# Changing an antibody against a bacterial ferredoxin-type protein

The surface this antibody Fv covers is made of short strands, neighbouring loops and a little helix, with hydrophobic and acidic side chains close together. It belongs to a bacterial 4Fe-4S ferredoxin-type domain-containing protein.

Target sequence: MRRVTPDTIAVVDLAVCDRCGLCLPLCPPEAIHLELNILTVDDATCTGCEKCVAPCPVGALAMTPLTPDSRLLTPSHAGR

Starting antibody: VH: QVQLVQSGAEVKKPGSSVKVSCKASGGSFSYSLIHWVRQAPGQGLEYLGYILPYYGDTNYNEKFKGRVTITADKSTSTAYMELSSLRSEDTAVYYCARLPGGGGGGGIGYWGQGTMVTVSS VL: DVVMTQSPLSLPVTLGQPASISCRSSQSLDDSYGYNYLYWFQQRPGQSPRRLIYKVSNRDSGVPDRFSGSGSGTDFTLKISRVEAEDVGVYYCMQSLPLTATFGQGTKLEIK

Predicted structure:
């Protein structure tokens, strides 16, 4: 299956995330994982749909640009 | 698709330390767990721990706690595993890998090529 | 730690015949959302391991459809419907629930 590379991906602010797992079933391509006591978003699988962001009760997920320079963003941009 | 390229083989004396590097290319480095796994000659796979480079979060297999340190340098997309107080039973091939989490996007290169570390007097 | 137990540890198989490898965990791998974090890896002689199956039953890219995974709870199975010569190697199950990942002992598949 060919997928267009999204402009943004979801990024977890681990300082905020309480690991409740509510976002897992909300992700249609199943890019979000809660294993090894850590929540992660696989950037190769994320489509940028944003369905996980608003439902997070603690606001730990945010959309971040998927570019070579996206690693320049600080954790404060990923969540509040 | 991430490719993982590891540093070369090492021969070490008991009591010393080794630091193996794992350079990632072809994808995001910061937001993916980098795992370390070893395999002694003729033996099975043994998990060492992980790092999430964006925050520097680590977790270590209790068997190696106190001897293993996993770090990452986001500017070079390189993870490191350092094992101290080496013993002969630490002789193994050490792998870095992106293990779980790759849903439909998995690609060739999820495991590094391995680094043979030989501990002998 | 979750202990993963594979059987058999040695599996001689005739070319073209089916093979089945069992993996049992010391505790349930189910999570509250019905996901099982159970994986299968293949290690061909002289090579790094490669992922075959993720989350119990999903084949990784490039894995032939003769490989299938199934199971839930504590009991999981990898099946090869028709063994081919390139399938020789060691197969590992792995779990990645909280704290640390653990591997089964490995199952060495050989052509007899």
């Amino acid at each position: 299956m060919r997928r267009v590379t999204p402009d943004t991906i979801a990024v977890v602010d681990l300082a905020v995330c309480d690991r409740c797992g509510l976002c897992l079933p909300l992700c249609p391509p199943e890019a979000i994982h809660l294993e090894l006591n850590i929540l992660t978003v696989d950037d190769a699988t994320c489509t940028g749909c944003e369905k996980c962001v608003a439902p997070c009760p603690v606001g730990a997920l945010a959309m971040t640009p998927l570019t070579p320079d996206s690693r320049l963003l600080t954790p404060s941009h990923a969540g509040r | 698709q991430v490719q993982l390229v590891q540093s070369g083989a090492e021969v070490k004396k008991p009591g010393s330390s080794v630091k193996v590097s794992c350079k990632a290319s072809g994808g995001s480095f910061s937001y993916s767990l980098i795992h370390w796994v070893r395999q002694a000659p003729g033996q099975g796979l043994e998990y060492l721990g992980y790092i999430l480079p964006y925050y520097g979060d680590t977790n270590y297999n209790e068997k190696f706690k106190g001897r293993v340190t996993i770090t990452a340098d986001k500017s070079t997309s390189t993870a490191y595993m350092e094992l101290s107080s080496l013993r002969s039973e630490d002789t193994a091939v050490y792998y870095c890998a992106r293990l779980p989490g790759g849903g439909g996007g998995g690609g060739i290169g999820y495991w590094g090529q391995g680094t043979m570390v030989t501990v002998s007097s | 730690d979750v202990v993963m137990t594979q059987s058999p540890l040695s599996l001689p198989v005739t070319l073209g015949q089916p093979a089945s490898i069992s993996c049992r965990s010391s505790q349930s791998l189910d999570d509250s959302y019905g996901y099982n974090y159970l994986y299968w890896f293949q290690q061909r002689p002289g090579q790094s391991p490669r992922r075959l199956i993720y989350k119990v039953s999903n084949r990784d890219s490039g894995v032939p459809d003769r490989f299938s995974g199934s199971g839930s709870g504590t009991d999981f199975t990898l099946k090869i419907s028709r063994v081919e010569a390139e399938d020789v190697g060691v197969y590992y199950c792995m779990q990645s629930l909280p704290l640390t990942a653990t591997f089964g002992q490995g199952t060495k598949l050989e052509i007899k």

All structures and binding effects here come from computation rather than experiment. Antibody residues are marked heavy or light and numbered sequentially along each chain. Each step alters the working design, the best so far.

## Heavy Y31F

Problem: Does removing a hydroxyl from CDR-H1 matter?

Solution: Predicted binding is essentially unchanged. Neither version can be placed reliably on the target, and the starting antibody remains the working design.

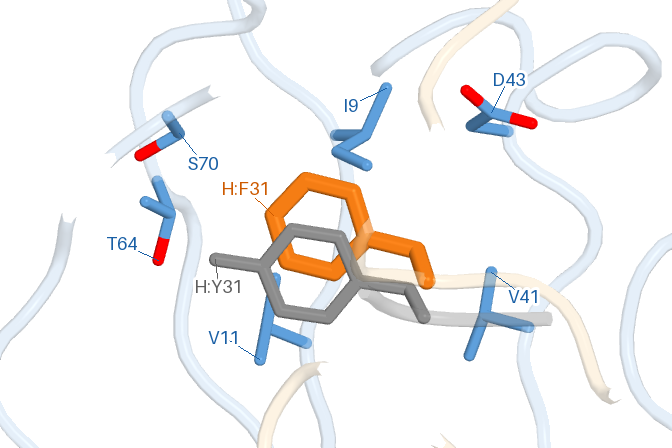
Heavy Y31F near target Ile9, Val11 and Asp43, with the old side chain gray, the new one orange and the target blue. Dashes in these pictures mark polar contacts in a single prediction; the text follows the consensus of the predictions, so the two can differ.

## Heavy P100L + light S96N + light L97S

Problem: What if CDR-H3 loses a proline and CDR-L3 becomes more polar?

Solution: The result is a predicted loss, so the changes are dropped. Placement remains too uncertain to explain why.

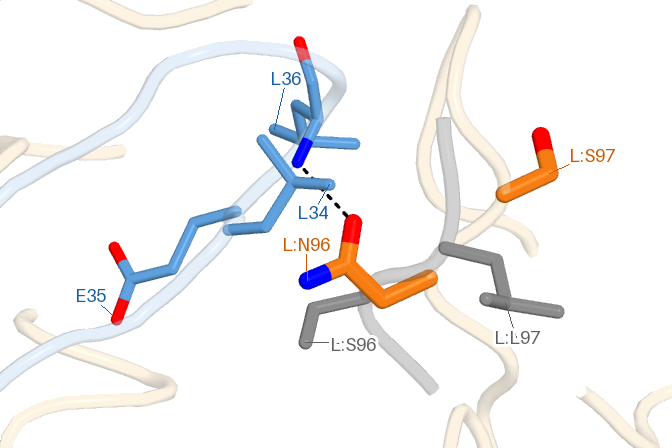
Light S96N + light L97S beside target Leu34, Glu35 and Leu36.

## Heavy L33G + heavy Y54R + light Y39R + light K55G

Problem: How do glycines and arginines fare in each chain's first and second CDRs?

Solution: They are expected to reduce affinity and are discarded. No dependable complex reveals the cause.

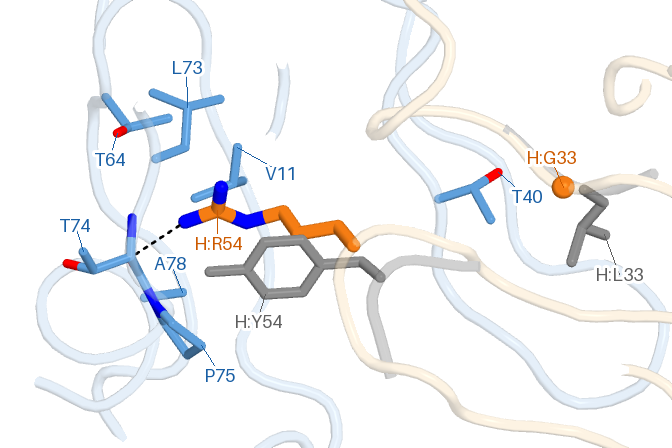
Heavy Y54R + heavy L33G, with target residues including Val11 and Thr40.

## Light Y39G

Problem: What follows from removing this CDR-L1 ring alone?

Solution: Predicted binding is reduced, again without trustworthy contacts to interpret. Light Tyr39 stays.

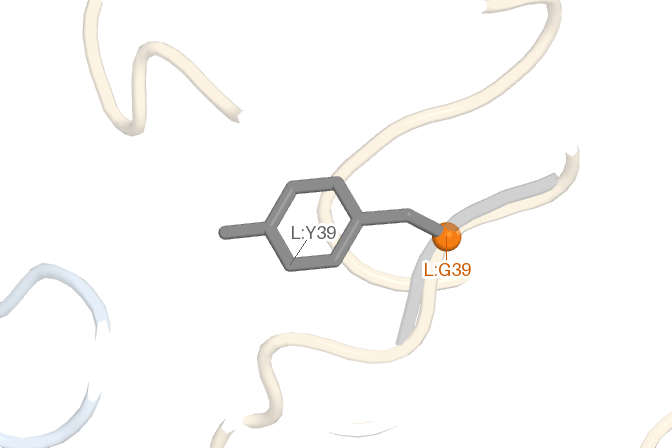
Light Y39G, with the old binder overlaid on the new pose and no target residue near enough to draw.

## Heavy Y31F + heavy L99R + light L99F + light T100P

Problem: What happens with phenylalanine in CDR-H1, arginine in CDR-H3 and a phenylalanine-proline pair in CDR-L3?

Solution: A large predicted gain makes this the working design, now with a well-defined interface. Heavy Phe31 lies against target Ile9, Val11 and Asp43, while heavy Arg99 brings positive charge to target His33 and Asp42. Light Phe99 covers the hydrophobic target Leu36, which light Pro100 only grazes. This step alone cannot divide the credit.

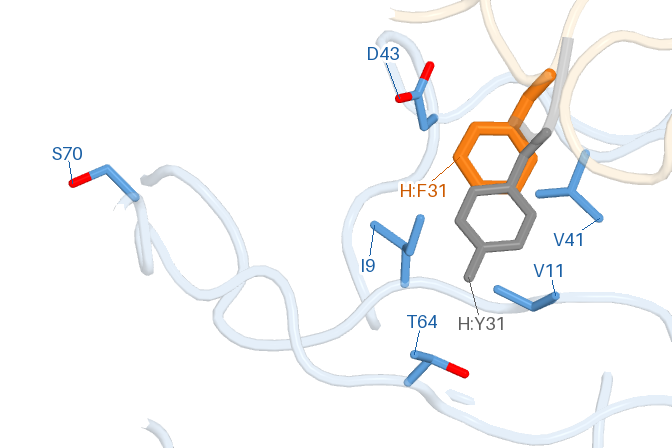
Heavy Y31F among target residues including Ile9, Val11 and Asp43.

## Heavy Y50L + heavy Y55I + light S96G + light F99M

Problem: What if CDR-H2 and CDR-L3 give up aromatic rings and a serine?

Solution: Affinity is expected to fall, and the set is rejected. In a shifted pose, heavy Leu50 loses target Leu36, and heavy Ile55 lacks tyrosine's hydrogen bond to the target Val12 backbone. Light Gly96 keeps its backbone bond with target Leu36 but loses the bond to Glu35. Light Met99 still meets target Leu36. The missing hydroxyl bonds may contribute.

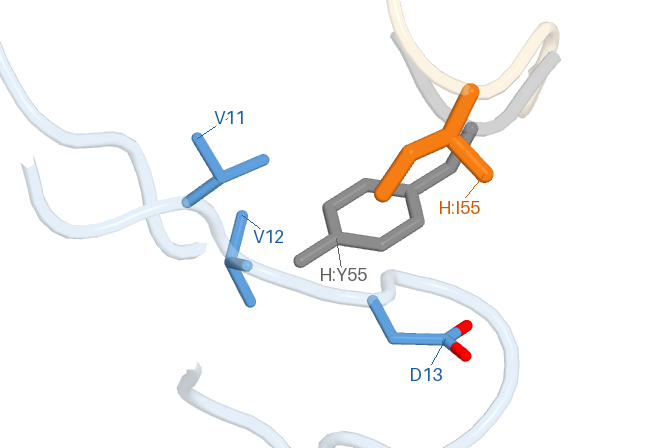
Heavy Y55I near target Val11, Val12 and Asp13, with the old binder overlaid on the new pose.

## Heavy G104Y + light Y33L + light F99I

Problem: How does adding a CDR-H3 ring combine with removing rings from CDR-L1 and CDR-L3?

Solution: The trade is a predicted loss and is not kept. Light Tyr33 hydrogen-bonds to the backbone of target Cys20 and Leu22 and rests against Gly21, Leu22 and Pro25; leucine retains only Gly21. Heavy Tyr104 finds no lasting partner in compensation, while light Ile99 still reaches target Leu36.

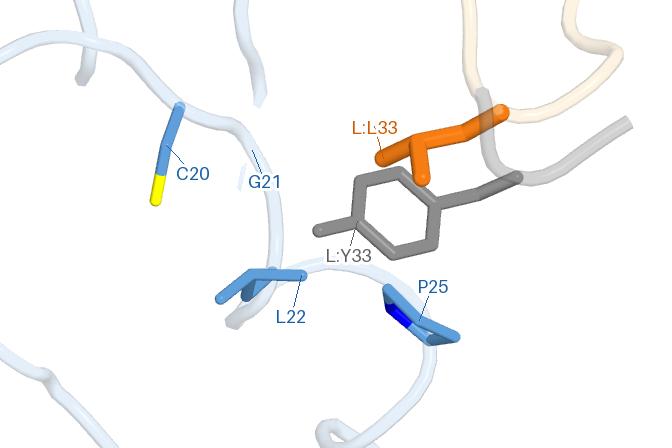
Light Y33L beside target Cys20, Gly21, Leu22 and Pro25.

## Heavy L52M + heavy T58A + heavy G106S + light Y37R

Problem: What comes of modest CDR-H2 and CDR-H3 changes alongside a CDR-L1 arginine?

Solution: Predicted binding is sharply reduced, and the antibody can no longer be placed reliably. In the retained working design, heavy Leu52 meets target Ile38 and Thr40, the heavy Gly106 backbone bonds to target His33, and light Tyr37 bonds to the target Leu34 backbone. Disturbing any of these could matter; heavy Thr58 has no consistent contact.

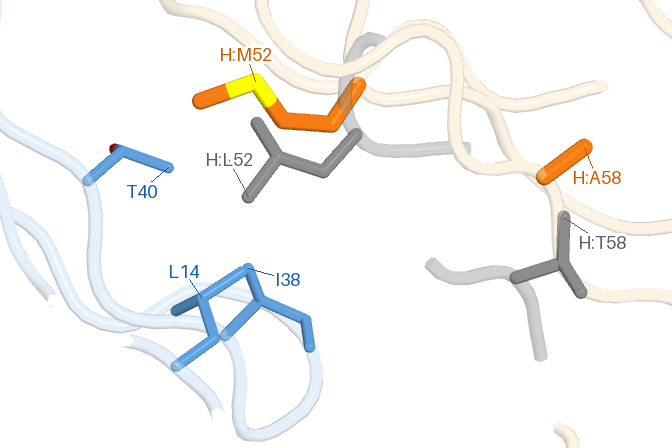
Heavy L52M + heavy T58A with target Leu14, Ile38 and Thr40.

## Heavy S32Y + heavy D57V + light Y35G

Problem: What if CDR-H1 gains a ring, CDR-H2 loses a charge and CDR-L1 sheds a ring?

Solution: Together they are expected to enhance affinity, and all carry forward. Unlike serine, heavy Tyr32 reaches target Asp42 and hydrogen-bonds to Asp43. Heavy Val57 settles against target Leu14, plausibly a better neighbour for valine than for aspartate. Light Gly35 gives up only a glancing contact with target Pro25. Elsewhere, heavy Tyr50 gains a bond to the target Leu36 backbone, while light Tyr39 loses its bond to target Glu35.

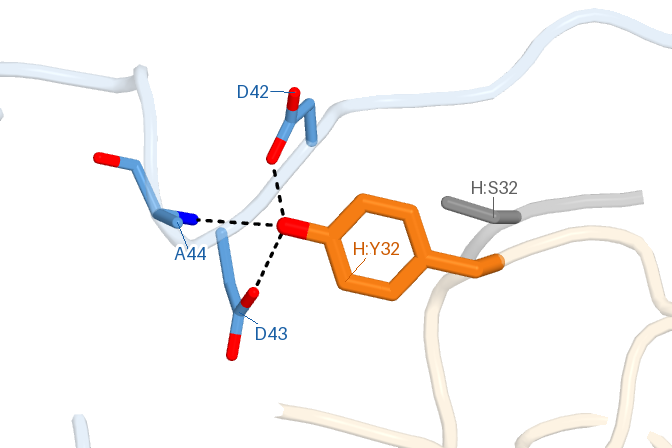
Heavy S32Y beside target Asp42, Asp43 and Ala44.

## Light Y37H

Problem: How does a smaller ring fare at this CDR-L1 position?

Solution: Predicted binding is improved, and light His37 joins the working design. It merely brushes target Leu34 and Glu35, losing tyrosine's bond to the Leu34 backbone. However, heavy Arg99 gains a salt bridge with target Glu35, so the smaller ring may let that acid settle more favorably.

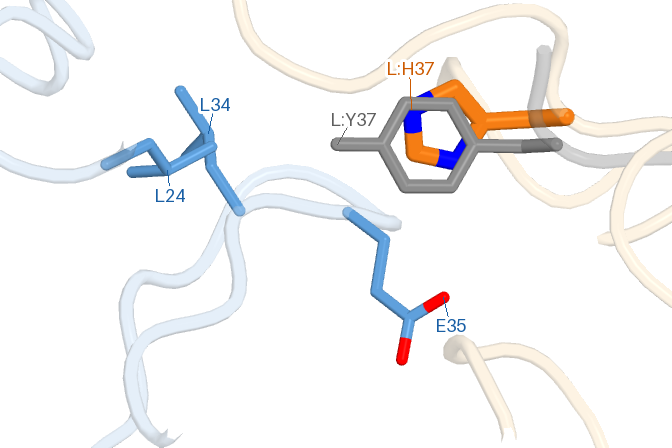
Light Y37H near target Leu24, Leu34 and Glu35.

## Light F99L

Problem: What happens when this CDR-L3 position returns to leucine?

Solution: A large predicted loss follows, leaving no reliable binding arrangement. This lone change isolates light Phe99, which stays. Its broad ring against target Leu36 probably anchors the interface.

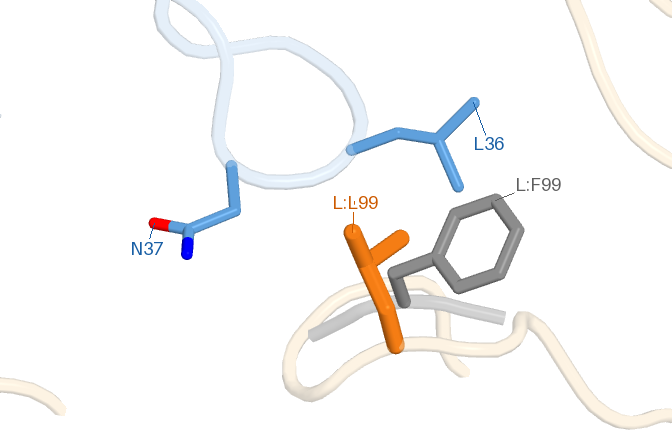
Light F99L beside target Leu36 and Asn37.

## Heavy L52Y + heavy R99P + heavy G107S

Problem: What does a CDR-H2 tyrosine do alongside proline and serine in CDR-H3?

Solution: Predicted binding is about the same, so the working design stands. Heavy Pro99 forfeits salt bridges with target Glu35 and Asp42 and hydrogen bonds to His33 and Thr40. Heavy Ser107 touches target Glu35 in place of a backbone bond, and heavy Tyr52 adds target Leu14. Gains and losses may cancel.

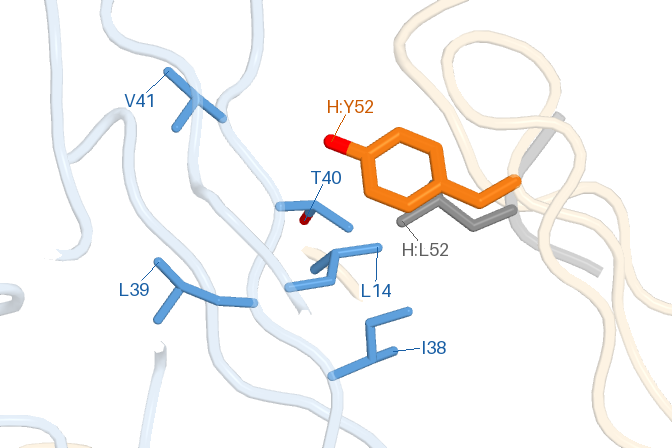
Heavy L52Y with target residues including Leu14, Ile38 and Thr40.

## Heavy F31L + heavy Y55R + heavy N59R + heavy G101S

Problem: How do CDR-H2 arginines combine with a CDR-H1 leucine and a CDR-H3 serine?

Solution: This set is expected to reduce affinity and is left behind. Heavy Leu31 loses target Ile9 and Val11, and heavy Arg55 loses target Val12 and Leu14. New hydrogen bonds, including heavy Arg59 to target Asn37, apparently cannot replace that hydrophobic coverage. Heavy Ser101 remains peripheral.

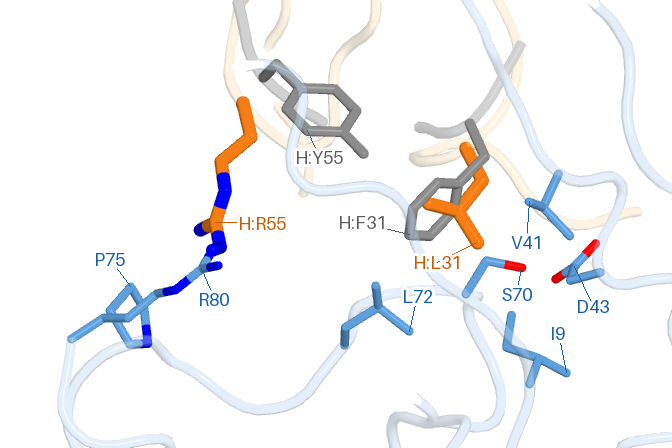
Heavy F31L + heavy Y55R, with target residues including Ile9, Val41 and Asp43.

## Heavy R99H

Problem: Does exchanging the CDR-H3 arginine for histidine matter?

Solution: Expected affinity hardly moves, and arginine stays. Heavy His99 lies against target His33 and Asp42 without arginine's salt bridges or hydrogen bonds. Those bonds may add little overall, perhaps because pairing charges means stripping away water.

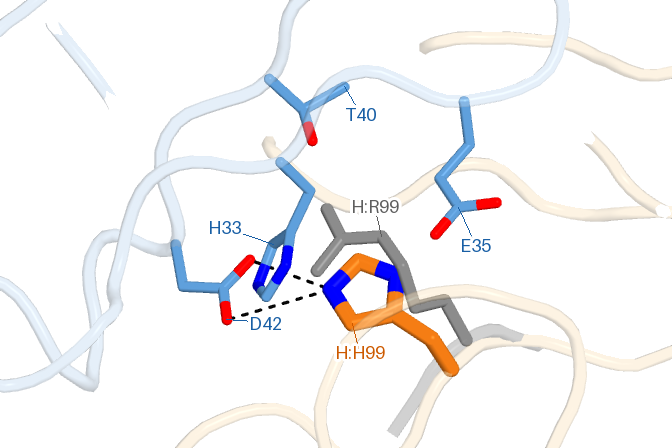
Heavy R99H among target His33, Glu35, Thr40 and Asp42.

## Heavy Y32K + heavy Y50V + light Y33R + light P100Q

Problem: What if tyrosines in CDR-H1, CDR-H2 and CDR-L1 are replaced along with a CDR-L3 proline?

Solution: The predicted loss is large, and nothing is kept. Heavy Lys32 forms salt bridges with target Asp42 and Asp43, but heavy Val50 loses target Ile38 and the bond to the Leu36 backbone. Light Arg33 leaves target Leu22, Leu24 and Pro25 and bonds to the Arg19 backbone. Light Gln100 stays marginal, while light Ser96 loses its bond to target Glu35. Added charge seems a poor substitute for aromatic packing.

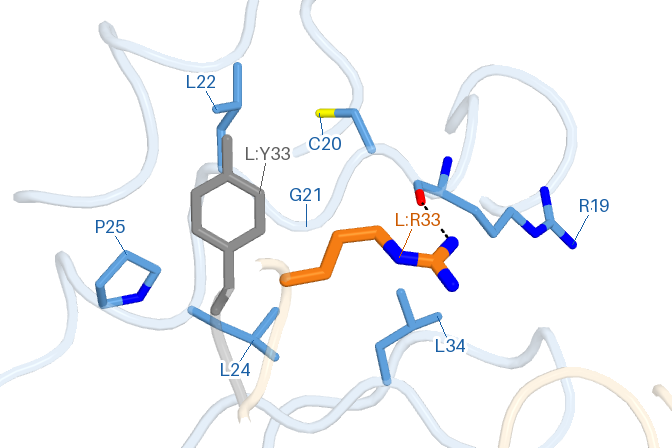
Light Y33R near target Arg19, Cys20, Gly21, Leu22 and Pro25.

## Heavy Y54S + heavy V57L + light H37A

Problem: What follows from trimming rings in CDR-H2 and CDR-L1 while enlarging a CDR-H2 valine?

Solution: Predicted binding is greatly reduced, so the working design holds. Heavy Ser54 loses target Val11, and heavy Leu57 moves from target Leu14 to Ile38. Target Glu35 now engages light Ala37, Tyr39 and Lys55 and loses its salt bridge to heavy Arg99. Lost hydrophobic contacts may matter, but no single change is isolated.

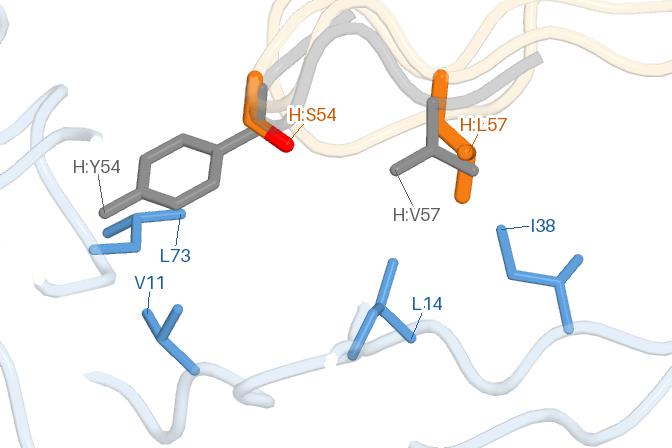
Heavy V57L + heavy Y54S with target Val11, Leu14, Ile38 and Leu73.

## Heavy F31Y + heavy Y54F + heavy G107A + light V56I

Problem: How do ring swaps in CDR-H1 and CDR-H2 fare with small enlargements in CDR-H3 and CDR-L2?

Solution: They bring a predicted loss and are set aside. Heavy Tyr31 loses target Val11, which heavy Phe54 still touches. Heavy Ala107 loses the backbone bond to target Glu35, and nearby bonds to target Thr40 and Asp42 disappear, suggesting a disturbed CDR-H3. Light Ile56 makes no lasting contact.

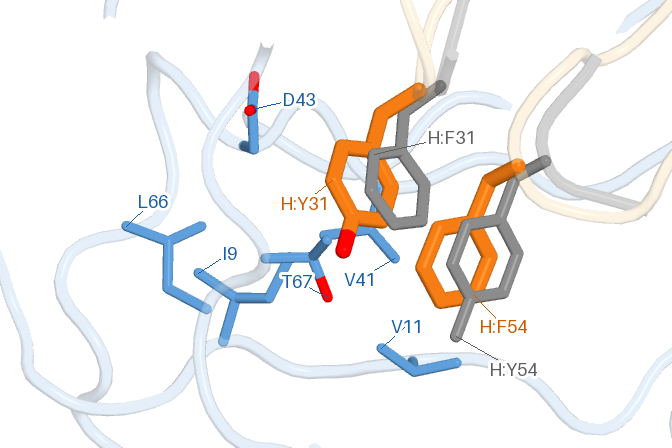
Heavy F31Y + heavy Y54F near target Ile9, Val11 and Asp43.

## What this target wants

The best design overall is the one formed at light Y37H, with a large predicted gain over the start. It carries heavy Y31F + S32Y + D57V + L99R and light Y35G + Y37H + L99F + T100P.

Final antibody: VH: QVQLVQSGAEVKKPGSSVKVSCKASGGSFSFYLIHWVRQAPGQGLEYLGYILPYYGVTNYNEKFKGRVTITADKSTSTAYMELSSLRSEDTAVYYCARRPGGGGGGGIGYWGQGTMVTVSS VL: DVVMTQSPLSLPVTLGQPASISCRSSQSLDDSYGGNHLYWFQQRPGQSPRRLIYKVSNRDSGVPDRFSGSGSGTDFTLKISRVEAEDVGVYYCMQSLPFPATFGQGTKLEIK

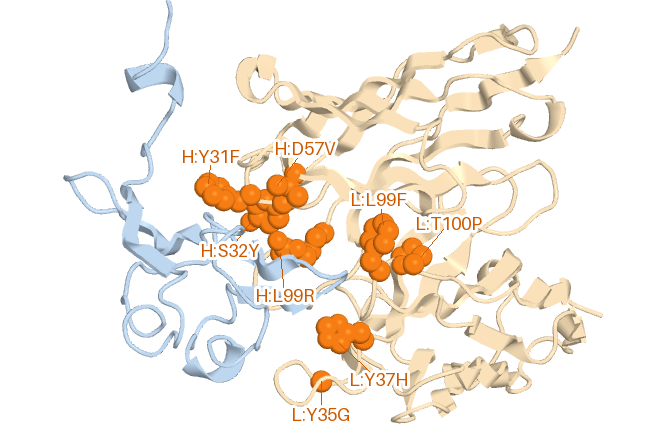
The whole final complex, with the target pale blue, the binder pale orange and side chains that differ from the start as orange spheres.

The predictions favor enclosing target Leu36 with light Phe99 and heavy Tyr50, while light Ser96 and Leu97 pair with its backbone. Single changes support phenylalanine over leucine at light 99, and histidine over tyrosine at light 37.

Less directly, grouped changes favor broad hydrophobic coverage: heavy Phe31 and Tyr54 at the target's Ile9 and Val11 patch, heavy Tyr55 and Val57 at target Leu14, heavy Leu33 and Leu52 at target Ile38, and light Tyr33 around target Leu22 and Pro25. Tyrosine seems well suited at heavy 50 and 55, where it also bonds to the target backbone.

Target Glu35 and Asp42 are met by heavy Tyr32, Arg99 and the backbones of heavy Gly102 and Gly107, though histidine serves about equally at heavy 99. The predictions discourage trading well-packed rings for small or charged side chains, even when new salt bridges appear.